Designing a minibinder for an archaeal UspA domain

Target, a UspA domain-containing protein from unclassified Candidatus Altiarchaeales (possibly a single domain of it): MAINTIICATKGSKGCKIAEDKAIEIAKENNSKLIFLYVIDTKFMEKARGGGGWAKDDAVSGLKNIGGVIIDIAKEKAIEMGMSPDDVLTEERNGDIASQIKNSAEEHNADLVVIGHPESDAGFLERHLISKEGTESFVKRLKEKIGCEVMIV

Starting design, a minibinder of 74 residues: NAVNAIIDILKIYAEENDPLKLLLQALEAVKKIKDPEEMLKEANEYIDKNVKDEEDKKILKRIVEKFIEELKKQ

In silico complex, binder last:
Amino acid sequence: MAINTIICATKGSKGCKIAEDKAIEIAKENNSKLIFLYVIDTKFMEKARGGGGWAKDDAVSGLKNIGGVIIDIAKEKAIEMGMSPDDVLTEERNGDIASQIKNSAEEHNADLVVIGHPESDAGFLERHLISKEGTESFVKRLKEKIGCEVMIV
Amino acid sequence: NAVNAIIDILKIYAEENDPLKLLLQALEAVKKIKDPEEMLKEANEYIDKNVKDEEDKKILKRIVEKFIEELKKQ
């Protein structure tokens, strides 16, 4: 099975950095295109309000800037580790995390999605689901939703 | 103000072992500094002293730099 395109979804956490390193390793071994994806979880942002009075657009803009730095540095790391700059892309999306990973995988015809361990790296809503059904059941449903191979590191 | 607004967002959004948690700590350490140039210097020193991971240092310093640049535009 050829691995031509890999998506690594990352928030820059410790677990996500391990996933980044693994995705870079696989991409180098297979001469793959690698996309670092940051998803701004807008559903969580609507339910989570800081101190009152700040607008949703300001929060999204702030997180977009932070996410941009995270995936840019992941790209720089991939290049430092030996990937060609032409093979490494960054992408930001906003919305439901799992849905936006699926949309990115479809848009790029991804063969593999690499993500960090859900117990430590999942968003707020996903952690709630994991607490109800367990990690293995959640992972199985995530794989079915995304529709391509998913590696959890 | 802008510093306090970002801190409030990070208190809700940042998770354990997340660069956003470390960013929150750095901003709280410098939030009372009024001069943007001094704030940047002190934030970078805080990051150098308290953050061990080199990738986390890069992320945090670059985020703080962007934040300070936005403050200077106000």

The site was mostly helical. Binder helix 1 rested against target Phe44, Met45, Ala48, Ala59 and Leu63, while helix 2 met target Gly12 and Ile66. Helix 4 lay along a nonpolar strip formed by target Ile66, Val69 and Ile73, bordered by the charged Lys17, Glu20, Glu76 and Lys77. A binder loop reached target Arg127.

All structures and binding outcomes described here were computed, and none was measured. Each design was made from, and compared with, the best one so far, called the baseline. Substitutions always refer to the binder.

1. E15N left predicted binding essentially unchanged. Glu15, in the loop after binder helix 1, had lain against target Arg127 and formed a salt bridge with it. The shorter, neutral asparagine only grazed target Lys11, Ala122 and Arg127. The ion pair apparently contributed little, as is common where water competes for the charges. The starting design remained the baseline.

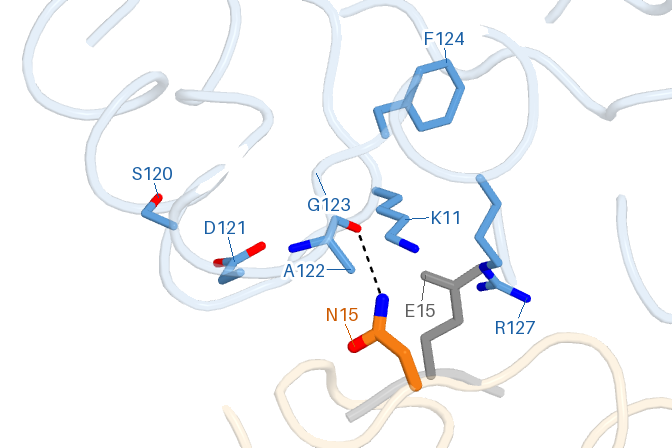
E15N, with the old side chain in gray, the new one in orange, and target residues including Lys11, Ala122 and Arg127 in blue. Only one of the repeated predictions is pictured each time, with dashes for its possible hydrogen bonds; some don't hold up in repeat predictions, and the text doesn't count them.

2. N17S+I59D was disfavored by the calculation and was dropped. In the binder loop, Ser17 made a hydrogen bond to the backbone of target Lys11, where Asn17 had only brushed target Ser13 and Lys14. On helix 4, Asp59 stayed against target Ile73 and added a salt bridge to target Lys17, while binder Asp53 lost its own bridge to that lysine. Placing a carboxylate against a nonpolar side chain may have cost more than the new bonds returned, although neither substitution was tested alone.

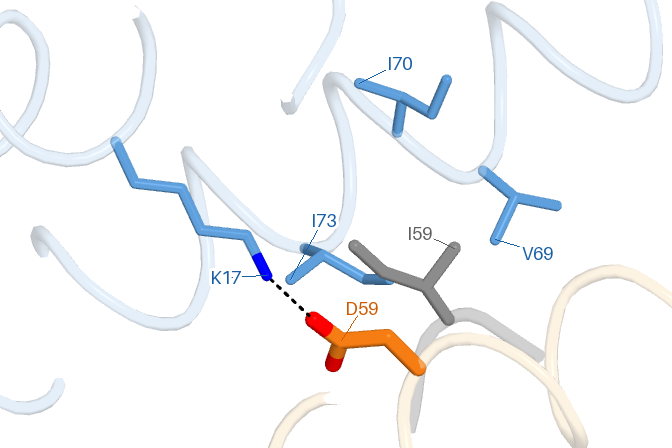
I59D beside target Lys17, Val69, Ile70 and Ile73.

3. With E15Q, predicted binding stayed about level, and the baseline stood. Glutamine has the length of glutamate without its charge, and it held no lasting contact with the target. Together with E15N, this suggested that the loop's salt bridge to target Arg127 was dispensable.

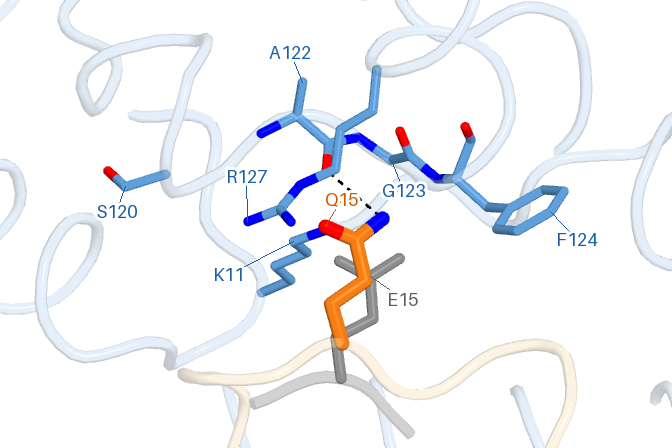
E15Q near target Lys11, Ala122 and Arg127.

4. P19L produced a large predicted gain. Near the start of binder helix 2, Pro19 had contacted target Gly12; leucine kept that contact and also reached target Ile70. Binder Asn17 and Asp18 gained hydrogen bonds to the backbone of target Lys11 and Lys14, respectively, and binder Ile6 settled against target Gly62. The salt bridges of binder Glu15 and Asp53 were lost, as was the packing of Leu20 against target Ile66. The longer nonpolar side chain probably filled space that proline could not and helped seat the neighboring residues. This design became the baseline.

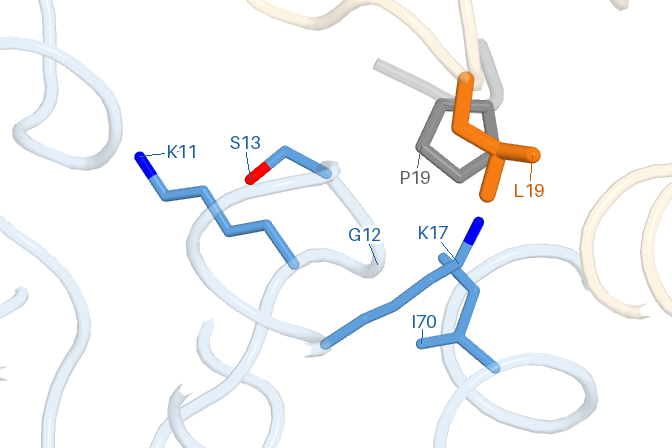
P19L with target Gly12, Ser13, Lys17 and Ile70.

5. L19R+I63L was predicted to diminish binding sharply. Arg19 hydrogen-bonded to the backbone of target Gly12 and lay against target Lys14, but gave up the contact with Ile70. Binder Leu23 also lost its hold on target Ile66. On helix 4, Leu63 met target Ile66 and Val69, just as isoleucine had. The loss of nonpolar packing at position 19 was therefore the likelier cause, though a contribution from Leu63 could not be excluded. Neither substitution was kept.

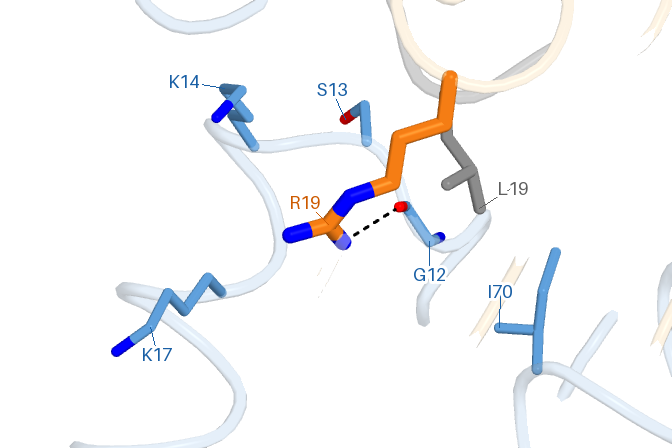
L19R with target Gly12, Lys14 and Ile70.

6. E16L+K58R made no clear difference to predicted binding. Loop residue Glu16 had scarcely reached target Arg127, whereas leucine rested on target Phe44 and Gly123. On helix 4, Arg58 preserved the lysine's salt bridges to target Glu76 and Glu80 and added contact with Ile73. The contacts did not explain why this extra packing brought no benefit. The baseline was retained.

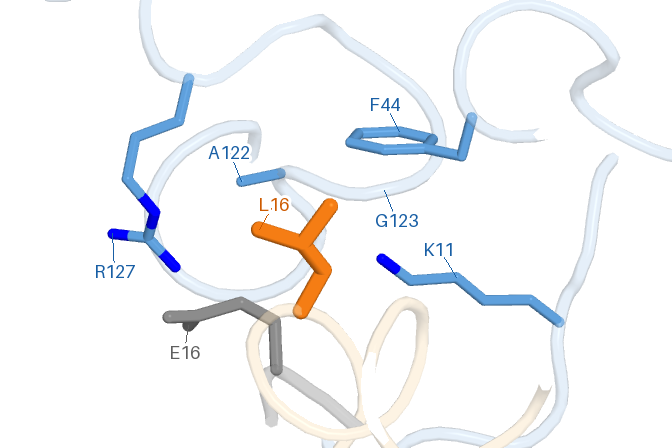
E16L near target Phe44, Gly123 and Arg127.

7. Predicted binding was reduced by L10F+Y13F, both on helix 1, and the pair was discarded. Leu10 had only skimmed target Ile66, while Phe10 pressed against target Gly62, Leu63 and Ile66. Phe13 remained on target Phe44 and Leu63 and added Met45 but, lacking a hydroxyl, lost the tyrosine's hydrogen bond to the backbone of target Asp41. Binder Ile6 and Ile9 also lost their contacts with target Gly62 and Leu63, respectively. The ring at position 10 may have displaced its neighbors, or the missing hydrogen bond may have mattered.

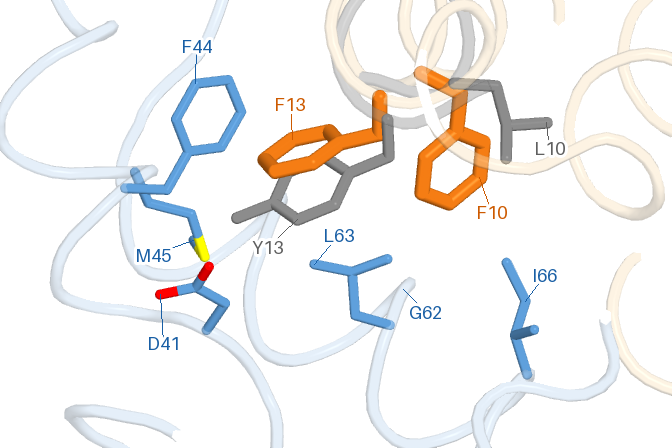
L10F+Y13F with target Asp41, Phe44, Leu63 and Ile66.

8. E55D gave a predicted loss and was not adopted. Glu55, on helix 4, had lain against target Lys17 and Lys77 and formed a salt bridge to Lys77, despite the like charge of nearby target Glu20. Aspartate, shorter by one methylene group, kept only the Lys17 contact. Binder Lys58 also lost its bridge to target Glu80, and binder Asp18 its bond to the target Lys14 backbone. Since the charge was the same, insufficient reach was the most plausible explanation.

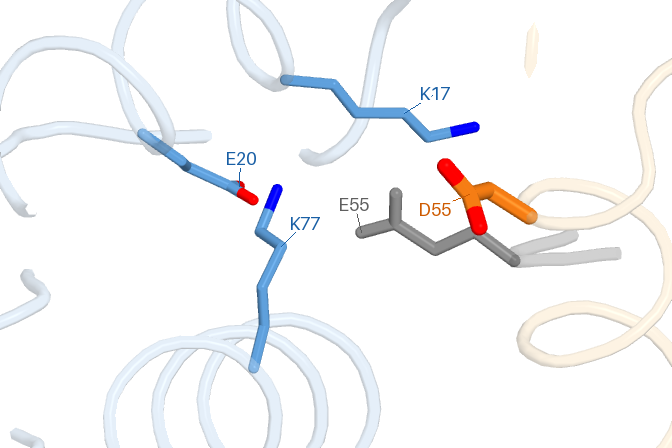
E55D among target Lys17, Glu20 and Lys77.

9. A2Y+E16G was favored by the calculation. Ala2, at the start of helix 1, had made no persistent contact; tyrosine lay against target Asp58 and hydrogen-bonded to target Asn65. Position 16 stayed peripheral, trading a glancing contact with target Arg127 for one with Ser120. On helix 4, Lys66 gained packing against target Val69, and Phe67 against target Gly62 and Ile66. Tyrosine plausibly extended the interface, and glycine may have eased the loop, but their effects were not separated. Both joined P19L in the new baseline.

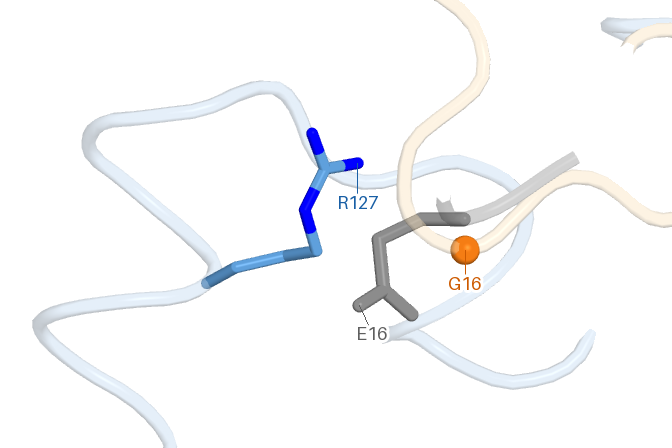
E16G near target Arg127.

10. I6V had little effect on predicted binding. Ile6, on helix 1, had packed against target Gly62, and the smaller valine made only faint contact with target Asp58 and Gly62. Meanwhile, binder Tyr2 gained hydrogen bonds to target Ser61 and the Gly62 backbone, which may have compensated. The baseline kept Ile6.

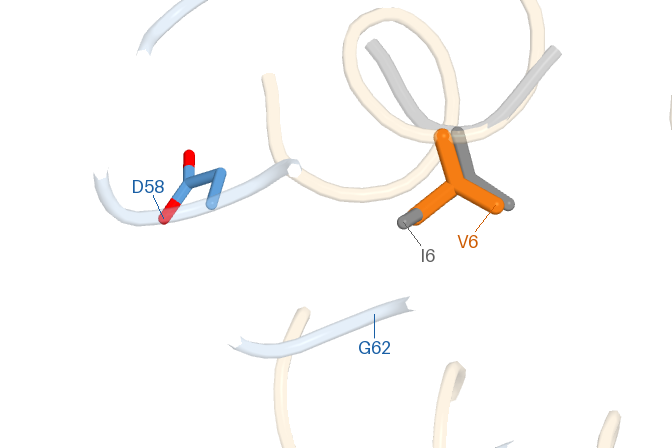
I6V beside target Asp58 and Gly62.

11. Y13M+L20Y was neither favored nor disfavored by the calculation, and was not carried forward. Met13 covered target Phe44 and Leu63 as tyrosine had, suggesting that an aromatic ring was not essential there. On helix 2, Tyr20 turned a marginal contact with target Ile66 into firmer packing and hydrogen-bonded to target Tyr38. Binder Ile9, however, came away from target Ala59 and Leu63, possibly offsetting those additions.

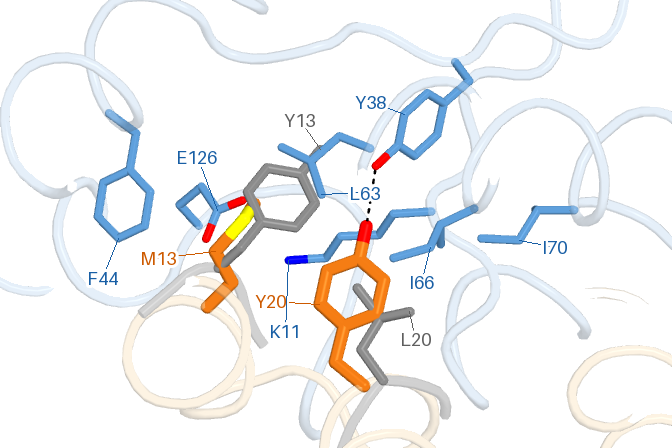
Y13M+L20Y with target Tyr38, Phe44, Leu63 and Ile66.

12. L10F+K66N was predicted to diminish binding, so the baseline stood. Phe10 packed against target Ile66, which leucine had hardly reached, and binder Ile9 again lost contact with target Leu63. On helix 4, Asn66 exchanged the lysine's packing against target Val69 for contact and a hydrogen bond with target Asn65. Both designs containing Phe10 had now lost ground, which hinted at crowding, although uncovering target Val69 could also have contributed.

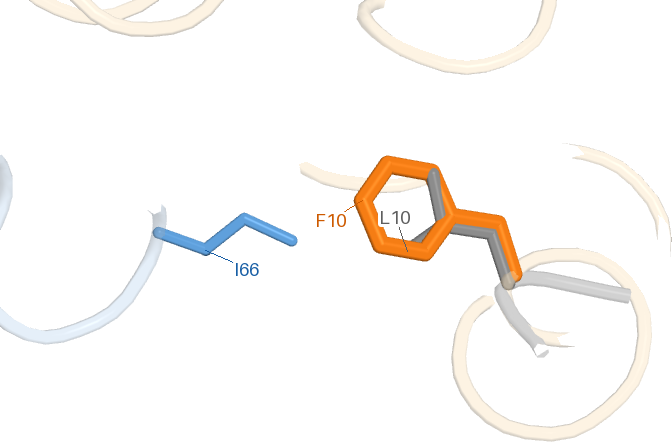
L10F beside target Ile66.

13. For Y2F+E55D, predicted binding was reduced, and neither substitution was retained. Phe2 still lay against target Asp58 but had no hydroxyl to bond with target Asn65. Asp55 lost the salt bridge to target Lys77 and was left just grazing Lys17. Because E55D had already been disfavored alone, this design could not establish what the Tyr2 hydroxyl was worth.

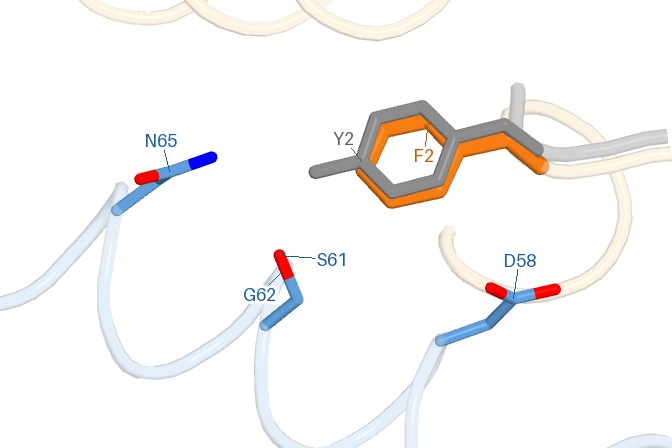
Y2F with target Asp58, Ser61, Gly62 and Asn65.

14. K41R+F67L left predicted binding about where it was. Position 41, on binder helix 3, had no stable target contact with either side chain. On helix 4, Leu67 kept the phenylalanine's contact with target Ile66 but not with Gly62. Binder Tyr2 gained a hydrogen bond to target Ser61, while binder Ile12 left target Ala48. A smaller nonpolar residue thus seemed tolerable at position 67, but the baseline did not change.

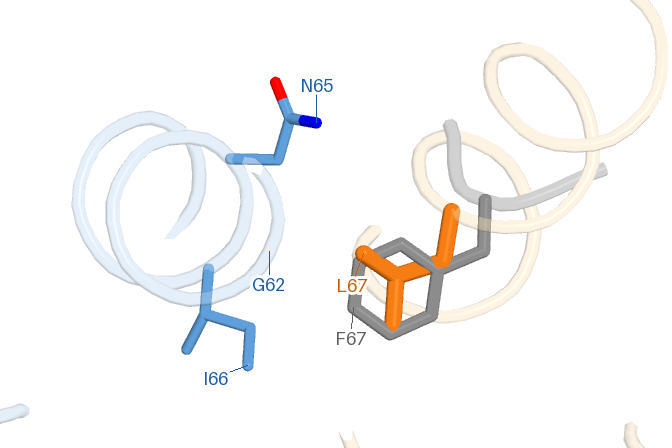
F67L beside target Gly62, Asn65 and Ile66.

15. E55R+D56I brought neither a clear predicted gain nor a loss, and was set aside. Arg55 gave up target Lys77 but paired with target Glu20, previously a like-charged neighbor. It stayed against target Lys17 and hydrogen-bonded to the backbone of target Gly12 and Ser13. Next to it on helix 4, Ile56 lost the aspartate's salt bridge to target Lys17 and only skimmed the surface. The arginine's new bonds may have balanced the lost bridges, consistent with position 55 needing enough length to reach an opposite charge.

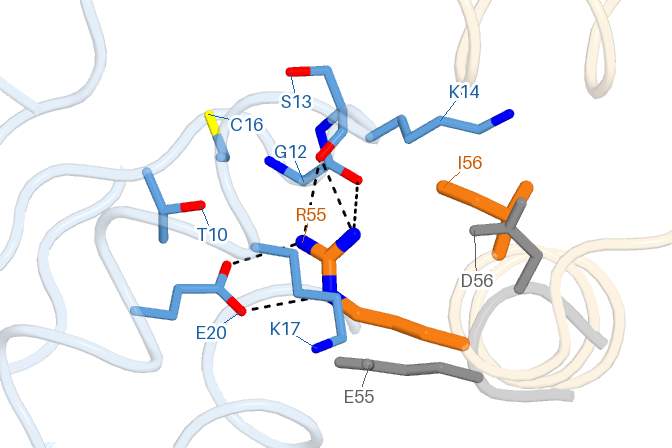
E55R+D56I with target Gly12, Ser13, Lys17 and Glu20.

16. After D8M, predicted binding was effectively unchanged. Asp8, on helix 1, had rested against target Trp54, whereas methionine found no lasting partner, and binder Ile12 lost contact with target Ala48. These contacts appeared to matter little, and a nonpolar side chain near tryptophan did not guarantee packing. The substitution was not kept.

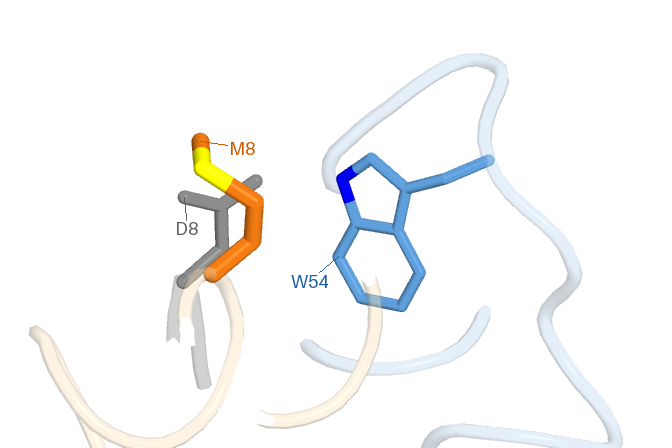
D8M near target Trp54.

The best design overall was design 9, which carried A2Y+E16G+P19L. Its predicted binding was greatly improved over the start, and its interface was modelled with confidence.

Final design: NYVNAIIDILKIYAEGNDLLKLLLQALEAVKKIKDPEEMLKEANEYIDKNVKDEEDKKILKRIVEKFIEELKKQ

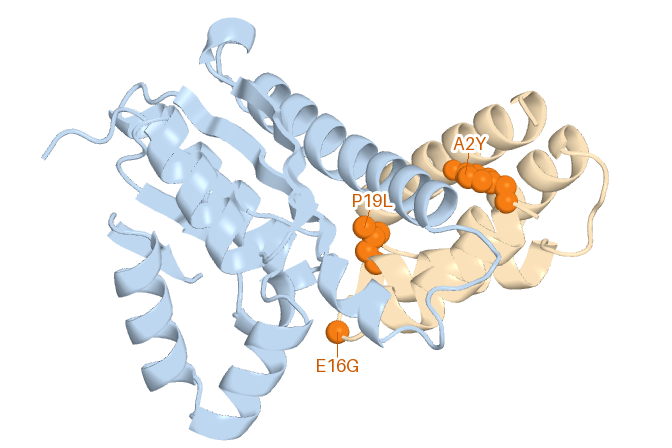
The final complex, with the target in pale blue, the binder in pale orange and the substitutions A2Y+E16G+P19L as orange spheres.

The predictions favored a nonpolar interface edged with polar bonds. The clearest preference was for leucine at binder position 19, spanning target Gly12 and Ile70, with binder Asn17 and Asp18 bonded to the adjacent target backbone. Binder Leu23, Ile59, Ile63 and Phe67, along with Arg62 and Lys66, covered the strip of target Ile66, Val69 and Ile73. Binder Ile9, Ile12 and Tyr13 covered the patch around target Phe44 and Leu63. Several of these positions were never varied, so their roles rested on the modelled contacts alone. Tyr2, reaching target Asp58 and Asn65, was favored in combination with Gly16.

At the charged border, the predictions favored a long side chain at binder position 55: glutamate reached target Lys77, and arginine, tolerated alongside Ile56, reached target Glu20. Binder Lys58 and Arg62 supplied positive charge opposite target Glu76 and Glu80. The calculation argued against shortening position 55 to aspartate. Less certainly, since these came in paired substitutions, it argued against charged residues at positions 19 and 59, phenylalanine at 10 and asparagine at 66. Added hydrogen bonds or salt bridges did not by themselves ensure a predicted gain, particularly when a nonpolar side chain was given up to make them.